Antibody Variants Against Ribosomal Protein bL17

The target was large ribosomal subunit protein bL17, from unclassified Elusimicrobiota: MKTFAGRKLGRPTASRMMMLRNLATSLLQHEKIITTLPRAKELSRYAEKIITAAKGEVPVTARREVSGKVLNRDVQKKLFEVLVPRYSARSGGYTQIVRTGFRTGDSAPMALIRLIP

The starting antibody Fv, numbered sequentially along each chain, was: VH: QVQLVQSGAEVKKPGASVKVSCKASGYTFTAFILHWVRQAPGQGLEWMGRIHVALDTVKYAPRLQDRVTMTRDTSTSTVYMELSSLRSEDTAVYYCARESYFDPGFSYWGQGTTVTVSS VL: DVVMTQSPLSLPVTLGQPASISCKSSQSLVDSFGYTYLNWFQQRPGQSPRRLIYENSNRSSGVPDRFSGSGSGTDFTLKISRVEAEDVGVYYCMQATLSGTTFGQGTRLEIK

The predicted pose of the binder on its target:
Amino acid sequence: MKTFAGRKLGRPTASRMMMLRNLATSLLQHEKIITTLPRAKELSRYAEKIITAAKGEVPVTARREVSGKVLNRDVQKKLFEVLVPRYSARSGGYTQIVRTGFRTGDSAPMALIRLIP
Amino acid sequence: QVQLVQSGAEVKKPGASVKVSCKASGYTFTAFILHWVRQAPGQGLEWMGRIHVALDTVKYAPRLQDRVTMTRDTSTSTVYMELSSLRSEDTAVYYCARESYFDPGFSYWGQGTTVTVSS
Amino acid sequence: DVVMTQSPLSLPVTLGQPASISCKSSQSLVDSFGYTYLNWFQQRPGQSPRRLIYENSNRSSGVPDRFSGSGSGTDFTLKISRVEAEDVGVYYCMQATLSGTTFGQGTRLEIK
């Protein structure tokens, strides 16, 4: 939704949500990715919500909430079987962003985003 | 193949405690939730509580929360249920059962452990 | 918490005939996404319980297709289309929600 006066008043477009789901799936799978800094910041919040949801007490609810956001079944399995145990004692801050410079062409600020070990 | 093997039968006096074990094999122990369910002679199933193995968090049935403790030992893939201040009405078969995120509900059960409380 | 009420508590059935077991919950077991937190178990004499149905209508692996689950909201039904001798036992419904887990009282199925 486009807004007047530069203020965001609507939901993200379907294209942007698909981008976030793809990036989150890639981040959880590879545990690090390079993207633009604005995308890394948005992905950090999104991926941390996914990890928090996966720590839910009711397994069927947690699995179903995650399945709409993580597009690959093997990555979903990794999330529950590897990442949840890794972050069981941590209450947030599962990701780190490191600036890596600027992209050639459009000078977009770039960042590495990774899962905390 | 998934197996849940429980400790052997126990005979206890009122006021004592009992600790029943449930040893898991055939799957990644920390990826799952273990529940305890008991059944008094001739009676139905009573949920006692659960332990989330990865998070090391518990939830107990309100009627039992003052007397039940559930723990786990990841090095032996074993969950324990301890019930204290035993009464004759705690005489039952005690079961462990597994739940997972991809197989919700209690798809695998232990063989049961008979606990008899008598004077 | 959530109370699960089964009926009937005793169900004598003639071999080959259908059987139906009702389960009512004190709260809705269906979430805003349409998922249902209801399961059915069978306990044969002298055995551990065995899951028959999960999430209201999905049969567990190895469960014959004569078993089916249905219902919504607070009212659920387990049906056996043709009762066989091996179906003797006690049947339990179970809810598993954020508030915890509770079982119905059980329904004893017997061959008359």

All structures and effects on binding described here were computed, not measured.

The first trial changed light-chain tyrosine 37 to aspartate. The tyrosine had rested against target Val60 and hydrogen-bonded to target Thr61. The modelled interaction got stronger, and this variant became the parent sequence, the base for further substitutions. The aspartate traded those contacts for a salt bridge with target Arg64, while light-chain Phe33 gained contact with target Glu65. Pairing opposite charges probably outweighed the loss of the ring.

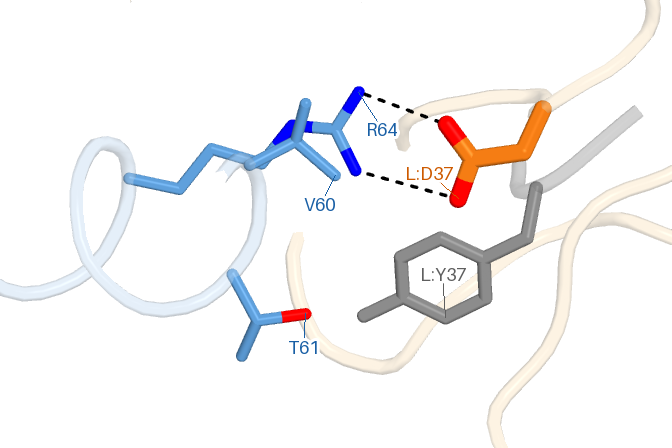
Light-chain tyrosine 37 (gray) to aspartate (orange), with target Val60, Thr61 and Arg64 (blue). Only one of the repeated predictions is pictured each time, with dashes for its possible hydrogen bonds; the text follows the consensus of the predictions, so the two can differ.

Next came heavy-chain leucine 55 to glutamine, where the leucine had lain against target Lys55 and Ser88. This was predicted to be harmful, so the leucine stayed. Glutamine formed a hydrogen bond to the backbone of target Lys55 but lost the packing. A polar group must shed water to make such a bond, which may explain why it was a poor exchange for nonpolar contact.

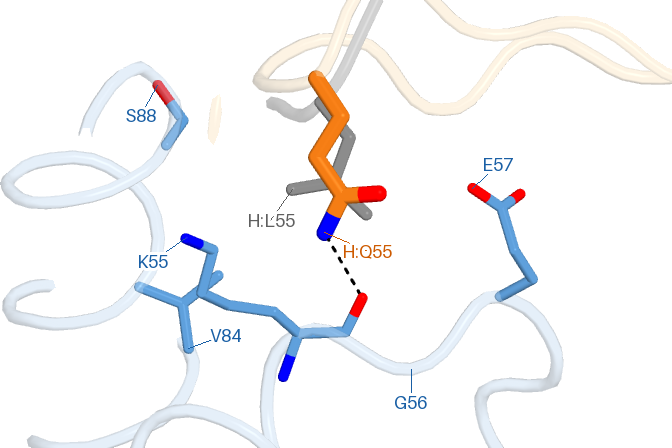
Heavy-chain leucine 55 to glutamine, with target Lys55, Gly56, Glu57, Val84 and Ser88.

The third trial took heavy-chain isoleucine 33 to alanine, shortening a side chain that touched target Pro59. The substitution was predicted to stabilize the complex and was carried forward. Alanine still reached the proline, while heavy-chain His52 and Leu55 now met target Glu57, and heavy-chain Tyr101 settled against target Arg63. Removing bulk seems to have let the neighboring loops fit more closely.

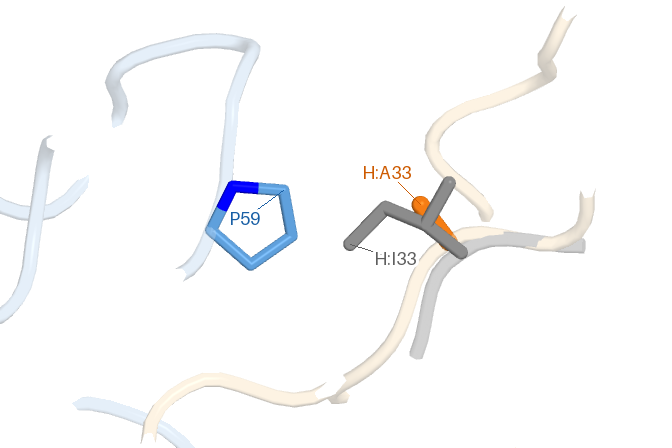
Heavy-chain isoleucine 33 to alanine, with target Pro59.

Changing heavy-chain tyrosine 101 to histidine altered a central residue, which sat among target Pro59, Arg63 and Phe80 and made a backbone hydrogen bond to that arginine. The swap was predicted to be harmless but no advance, and the parent sequence kept its tyrosine. Histidine preserved all of these contacts, suggesting that a smaller polar ring could do the same job.

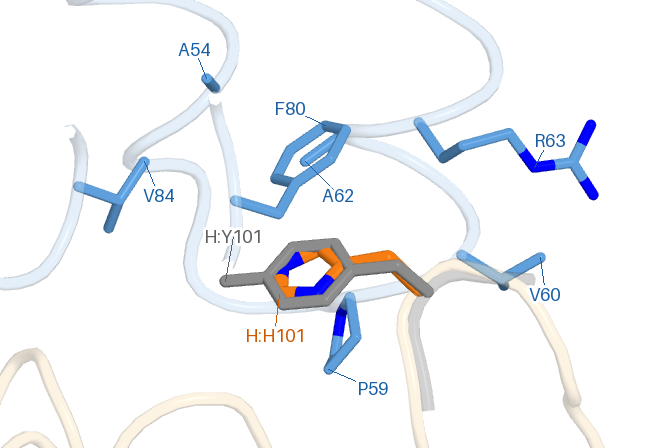
Heavy-chain tyrosine 101 to histidine, with target residues including Pro59, Arg63 and Phe80.

In the fifth trial, heavy-chain serine 107 to histidine, the original residue had no lasting contact with the target. Predicted binding stayed about level, and the substitution was set aside. Histidine did not engage the target either, and the loss of contact between heavy-chain Leu55 and target Glu57 apparently mattered little.

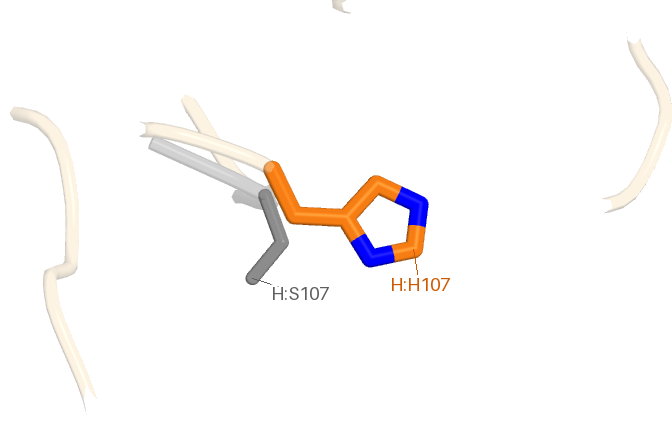
Heavy-chain serine 107 to histidine, with no target residue near enough to show.

The substitution of heavy-chain serine 100 to aspartate placed a charge where the serine had only grazed target Pro59 and Val60. The modelled interaction got neither stronger nor weaker, leaving the parent sequence as it was. Aspartate brushed the same nonpolar residues, and heavy-chain Leu55 again parted from target Glu57. With no positive partner on the target, the carboxylate presumably had little to offer.

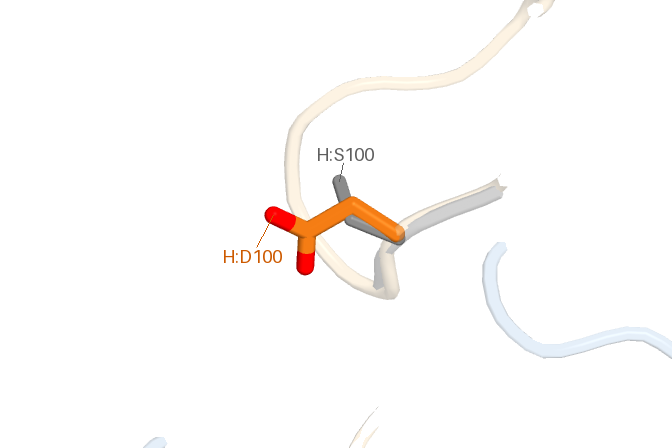
Heavy-chain serine 100 to aspartate, with no target residue near enough to show.

Light-chain leucine 98 to aspartate replaced a side chain that leaned on target Val58. It was predicted to be harmless, though without benefit, and was not adopted. Aspartate made only glancing contact with target Val58 and Thr61, so the leucine's packing was probably a minor part of the interface.

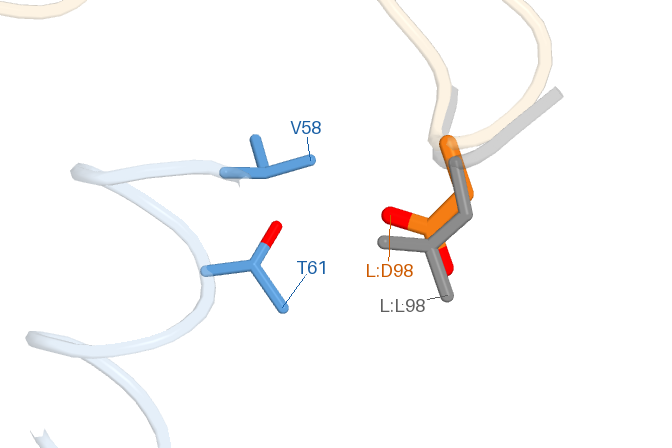
Light-chain leucine 98 to aspartate, with target Val58 and Thr61.

The eighth trial changed heavy-chain phenylalanine 29 to serine. The phenylalanine had not been in consistent contact with the target. Predicted to be helpful, the substitution joined the parent sequence. Serine touched target Glu81 and hydrogen-bonded to its backbone, and heavy-chain Leu55 reached target Val84. In exchange, heavy-chain Thr30, Ala31 and His52 lost contact with target Pro85, Glu81 and Glu57, respectively. The loop appears to have resettled, so the gain may reflect its new position as well as the new bond.

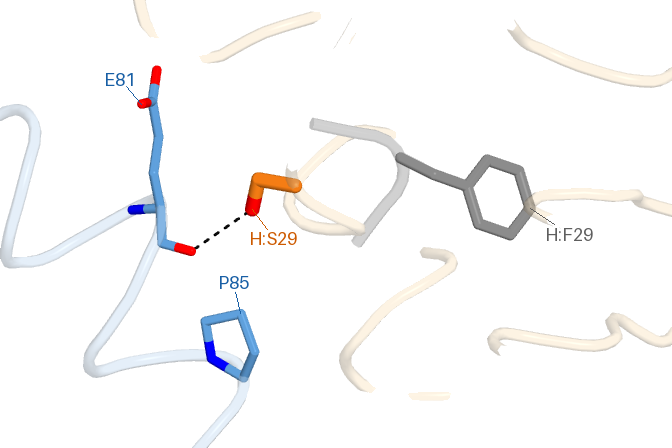
Heavy-chain phenylalanine 29 to serine, with the earlier antibody overlaid on the new pose beside target Glu81 and Pro85.

Heavy-chain glutamate 99 to aspartate kept the charge but trimmed a side chain that lay against target Pro59. The predicted stability of the complex hardly moved, and glutamate was retained. The shorter aspartate only skimmed the proline, which suggests that this particular contact contributed little.

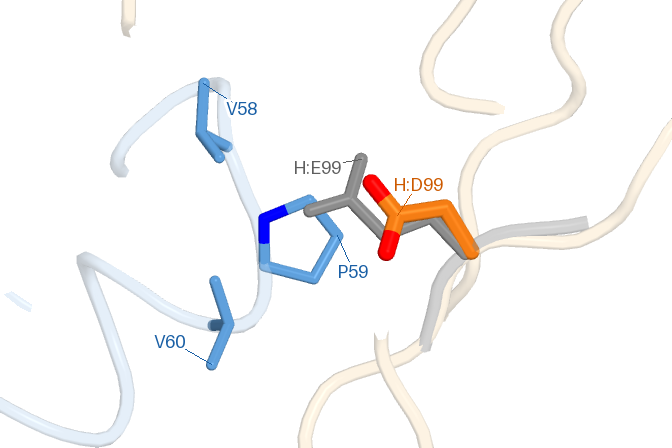
Heavy-chain glutamate 99 to aspartate, with target Val58, Pro59 and Val60.

The tenth trial, heavy-chain tyrosine 101 to phenylalanine, removed a hydroxyl from a residue that by then touched target Pro59, Ala62, Arg63 and Phe80. The modelled interaction got weaker, and the variant was dropped. Phenylalanine kept the backbone hydrogen bond but gave up packing with target Ala62 and Arg63 and met target Glu81 instead. Heavy-chain Ser29 lost its hydrogen bond, and heavy-chain Phe102 lost contact with target Phe80. Since histidine had been tolerated, a polar group on the ring may help to seat it.

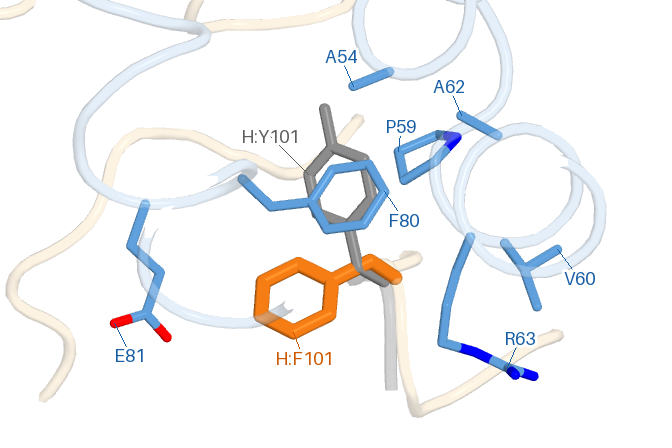
Heavy-chain tyrosine 101 to phenylalanine, with target residues including Pro59, Ala62, Arg63, Phe80 and Glu81.

Heavy-chain alanine 31 to methionine lengthened a residue that rested on target Pro85. This was predicted to destabilize the complex, so alanine remained. Methionine spread across target Phe80, Glu81, Val84 and Pro85, but heavy-chain Ser29 lost both its bond and its packing with target Glu81, and heavy-chain Ala54 came away from target Pro85. The larger side chain likely displaced interactions worth more than those it added.

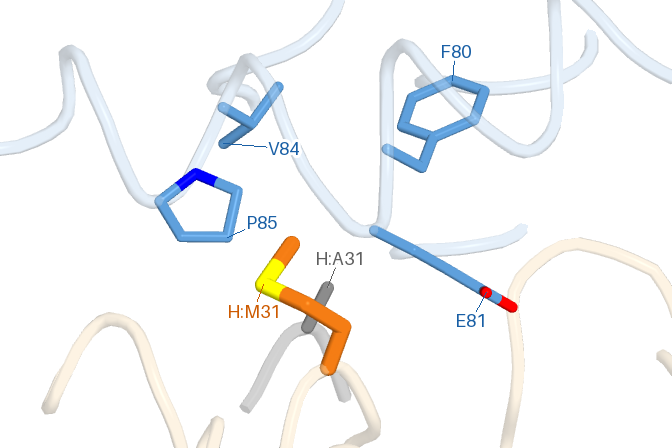
Heavy-chain alanine 31 to methionine, with target Phe80, Glu81, Val84 and Pro85.

The twelfth trial changed heavy-chain serine 107 to alanine, at a position still lacking any regular target contact. The predicted effect was neutral, and serine stayed. Alanine, like histidine before it, found no partner, consistent with a site outside the interface.

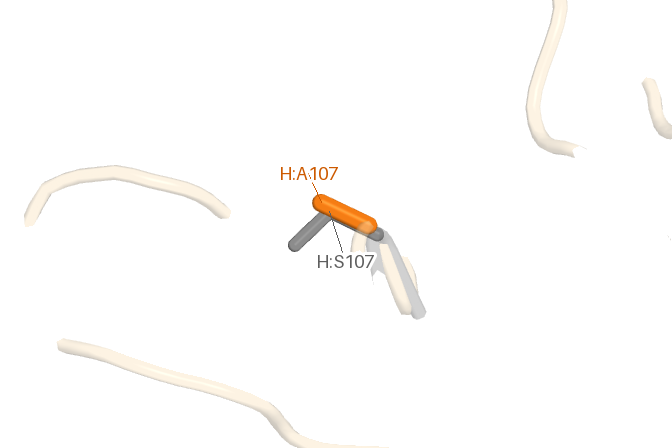
Heavy-chain serine 107 to alanine, with no target residue near enough to show.

With heavy-chain valine 58 to arginine, a positive charge replaced a side chain that had just brushed target Glu57. Modelled binding was much the same, and the parent sequence stood. Heavy-chain Thr57 gained contact with that glutamate, but the arginine formed no salt bridge or other persistent contact, perhaps because it was poorly oriented to do so.

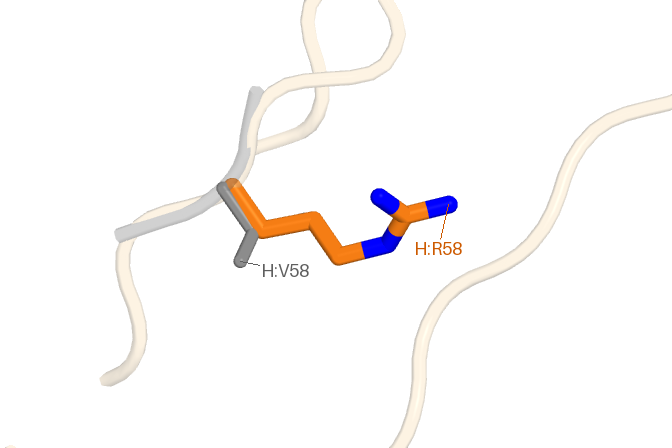
Heavy-chain valine 58 to arginine, with no target residue near enough to show.

Heavy-chain valine 58 to isoleucine made a milder change to the same residue on the fringe of target Glu57. It was predicted to be harmless, brought no gain and was not kept. Isoleucine had no stable hold on the target, while heavy-chain Thr57 again met the glutamate. Similar results from such different side chains point to a peripheral position.

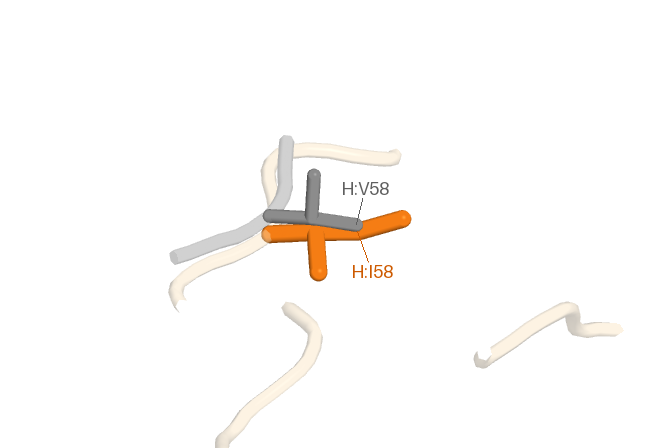
Heavy-chain valine 58 to isoleucine, with no target residue near enough to show.

The fifteenth trial took heavy-chain alanine 33 to leucine, where the alanine sat against target Pro59. The complex was predicted to be less stable, and alanine was retained. Leucine still touched the proline, and light-chain Glu55 gained a salt bridge with target Arg63, but heavy-chain His52 and Tyr101 lost their packing with target Pro59 and Arg63, respectively. Like the original isoleucine, leucine probably crowded its neighbors.

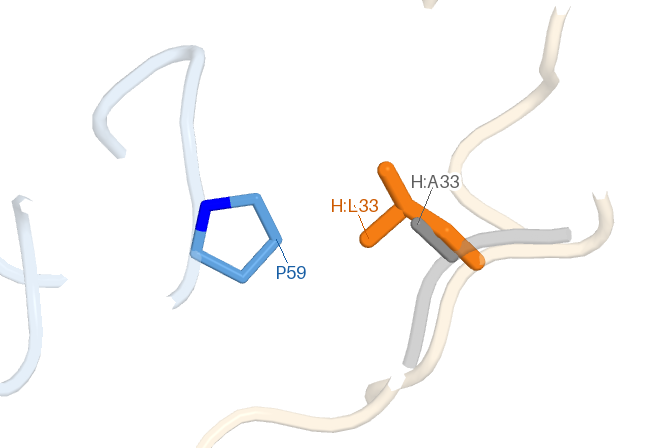
Heavy-chain alanine 33 to leucine, with target Pro59.

The best design overall combined light-chain tyrosine 37 to aspartate, heavy-chain isoleucine 33 to alanine and heavy-chain phenylalanine 29 to serine. Its modelled interaction was far stronger than that of the starting antibody, and its interface was predicted with confidence.

Its sequence was: VH: QVQLVQSGAEVKKPGASVKVSCKASGYTSTAFALHWVRQAPGQGLEWMGRIHVALDTVKYAPRLQDRVTMTRDTSTSTVYMELSSLRSEDTAVYYCARESYFDPGFSYWGQGTTVTVSS VL: DVVMTQSPLSLPVTLGQPASISCKSSQSLVDSFGYTDLNWFQQRPGQSPRRLIYENSNRSSGVPDRFSGSGSGTDFTLKISRVEAEDVGVYYCMQATLSGTTFGQGTRLEIK

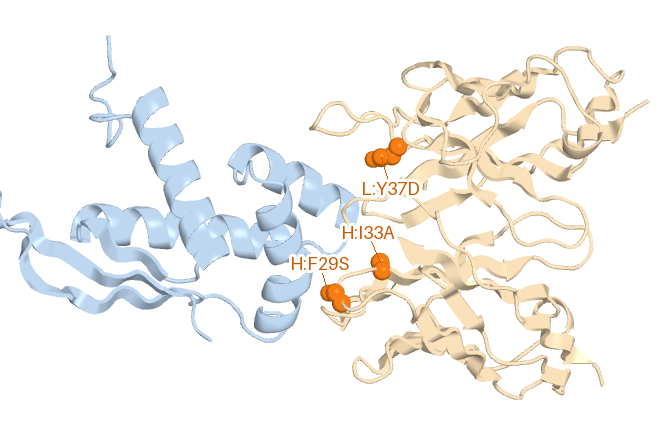
The whole final complex, with the target pale blue, the antibody pale orange and the substituted side chains as orange spheres.

Against this target, the predictions favored an aromatic center: a polar ring, tyrosine or histidine, at heavy-chain position 101 among target Pro59, Arg63 and Phe80, with the unvaried heavy-chain Phe102 alongside. They also favored negative charge around target Arg64, which paired with light-chain Asp31, Asp37 and Glu55. Nonpolar leucine suited heavy-chain position 55, and small residues suited the first heavy-chain binding loop: Ser29 at the backbone of target Glu81, Ala31 on target Pro85 and Ala33 on target Pro59.

The predictions argued against bulk at heavy-chain positions 31 and 33, glutamine at heavy-chain position 55 and phenylalanine at heavy-chain position 101. Added charges that found no partner brought no predicted gain, and new contacts were no advantage when they cost the neighboring residues a better fit.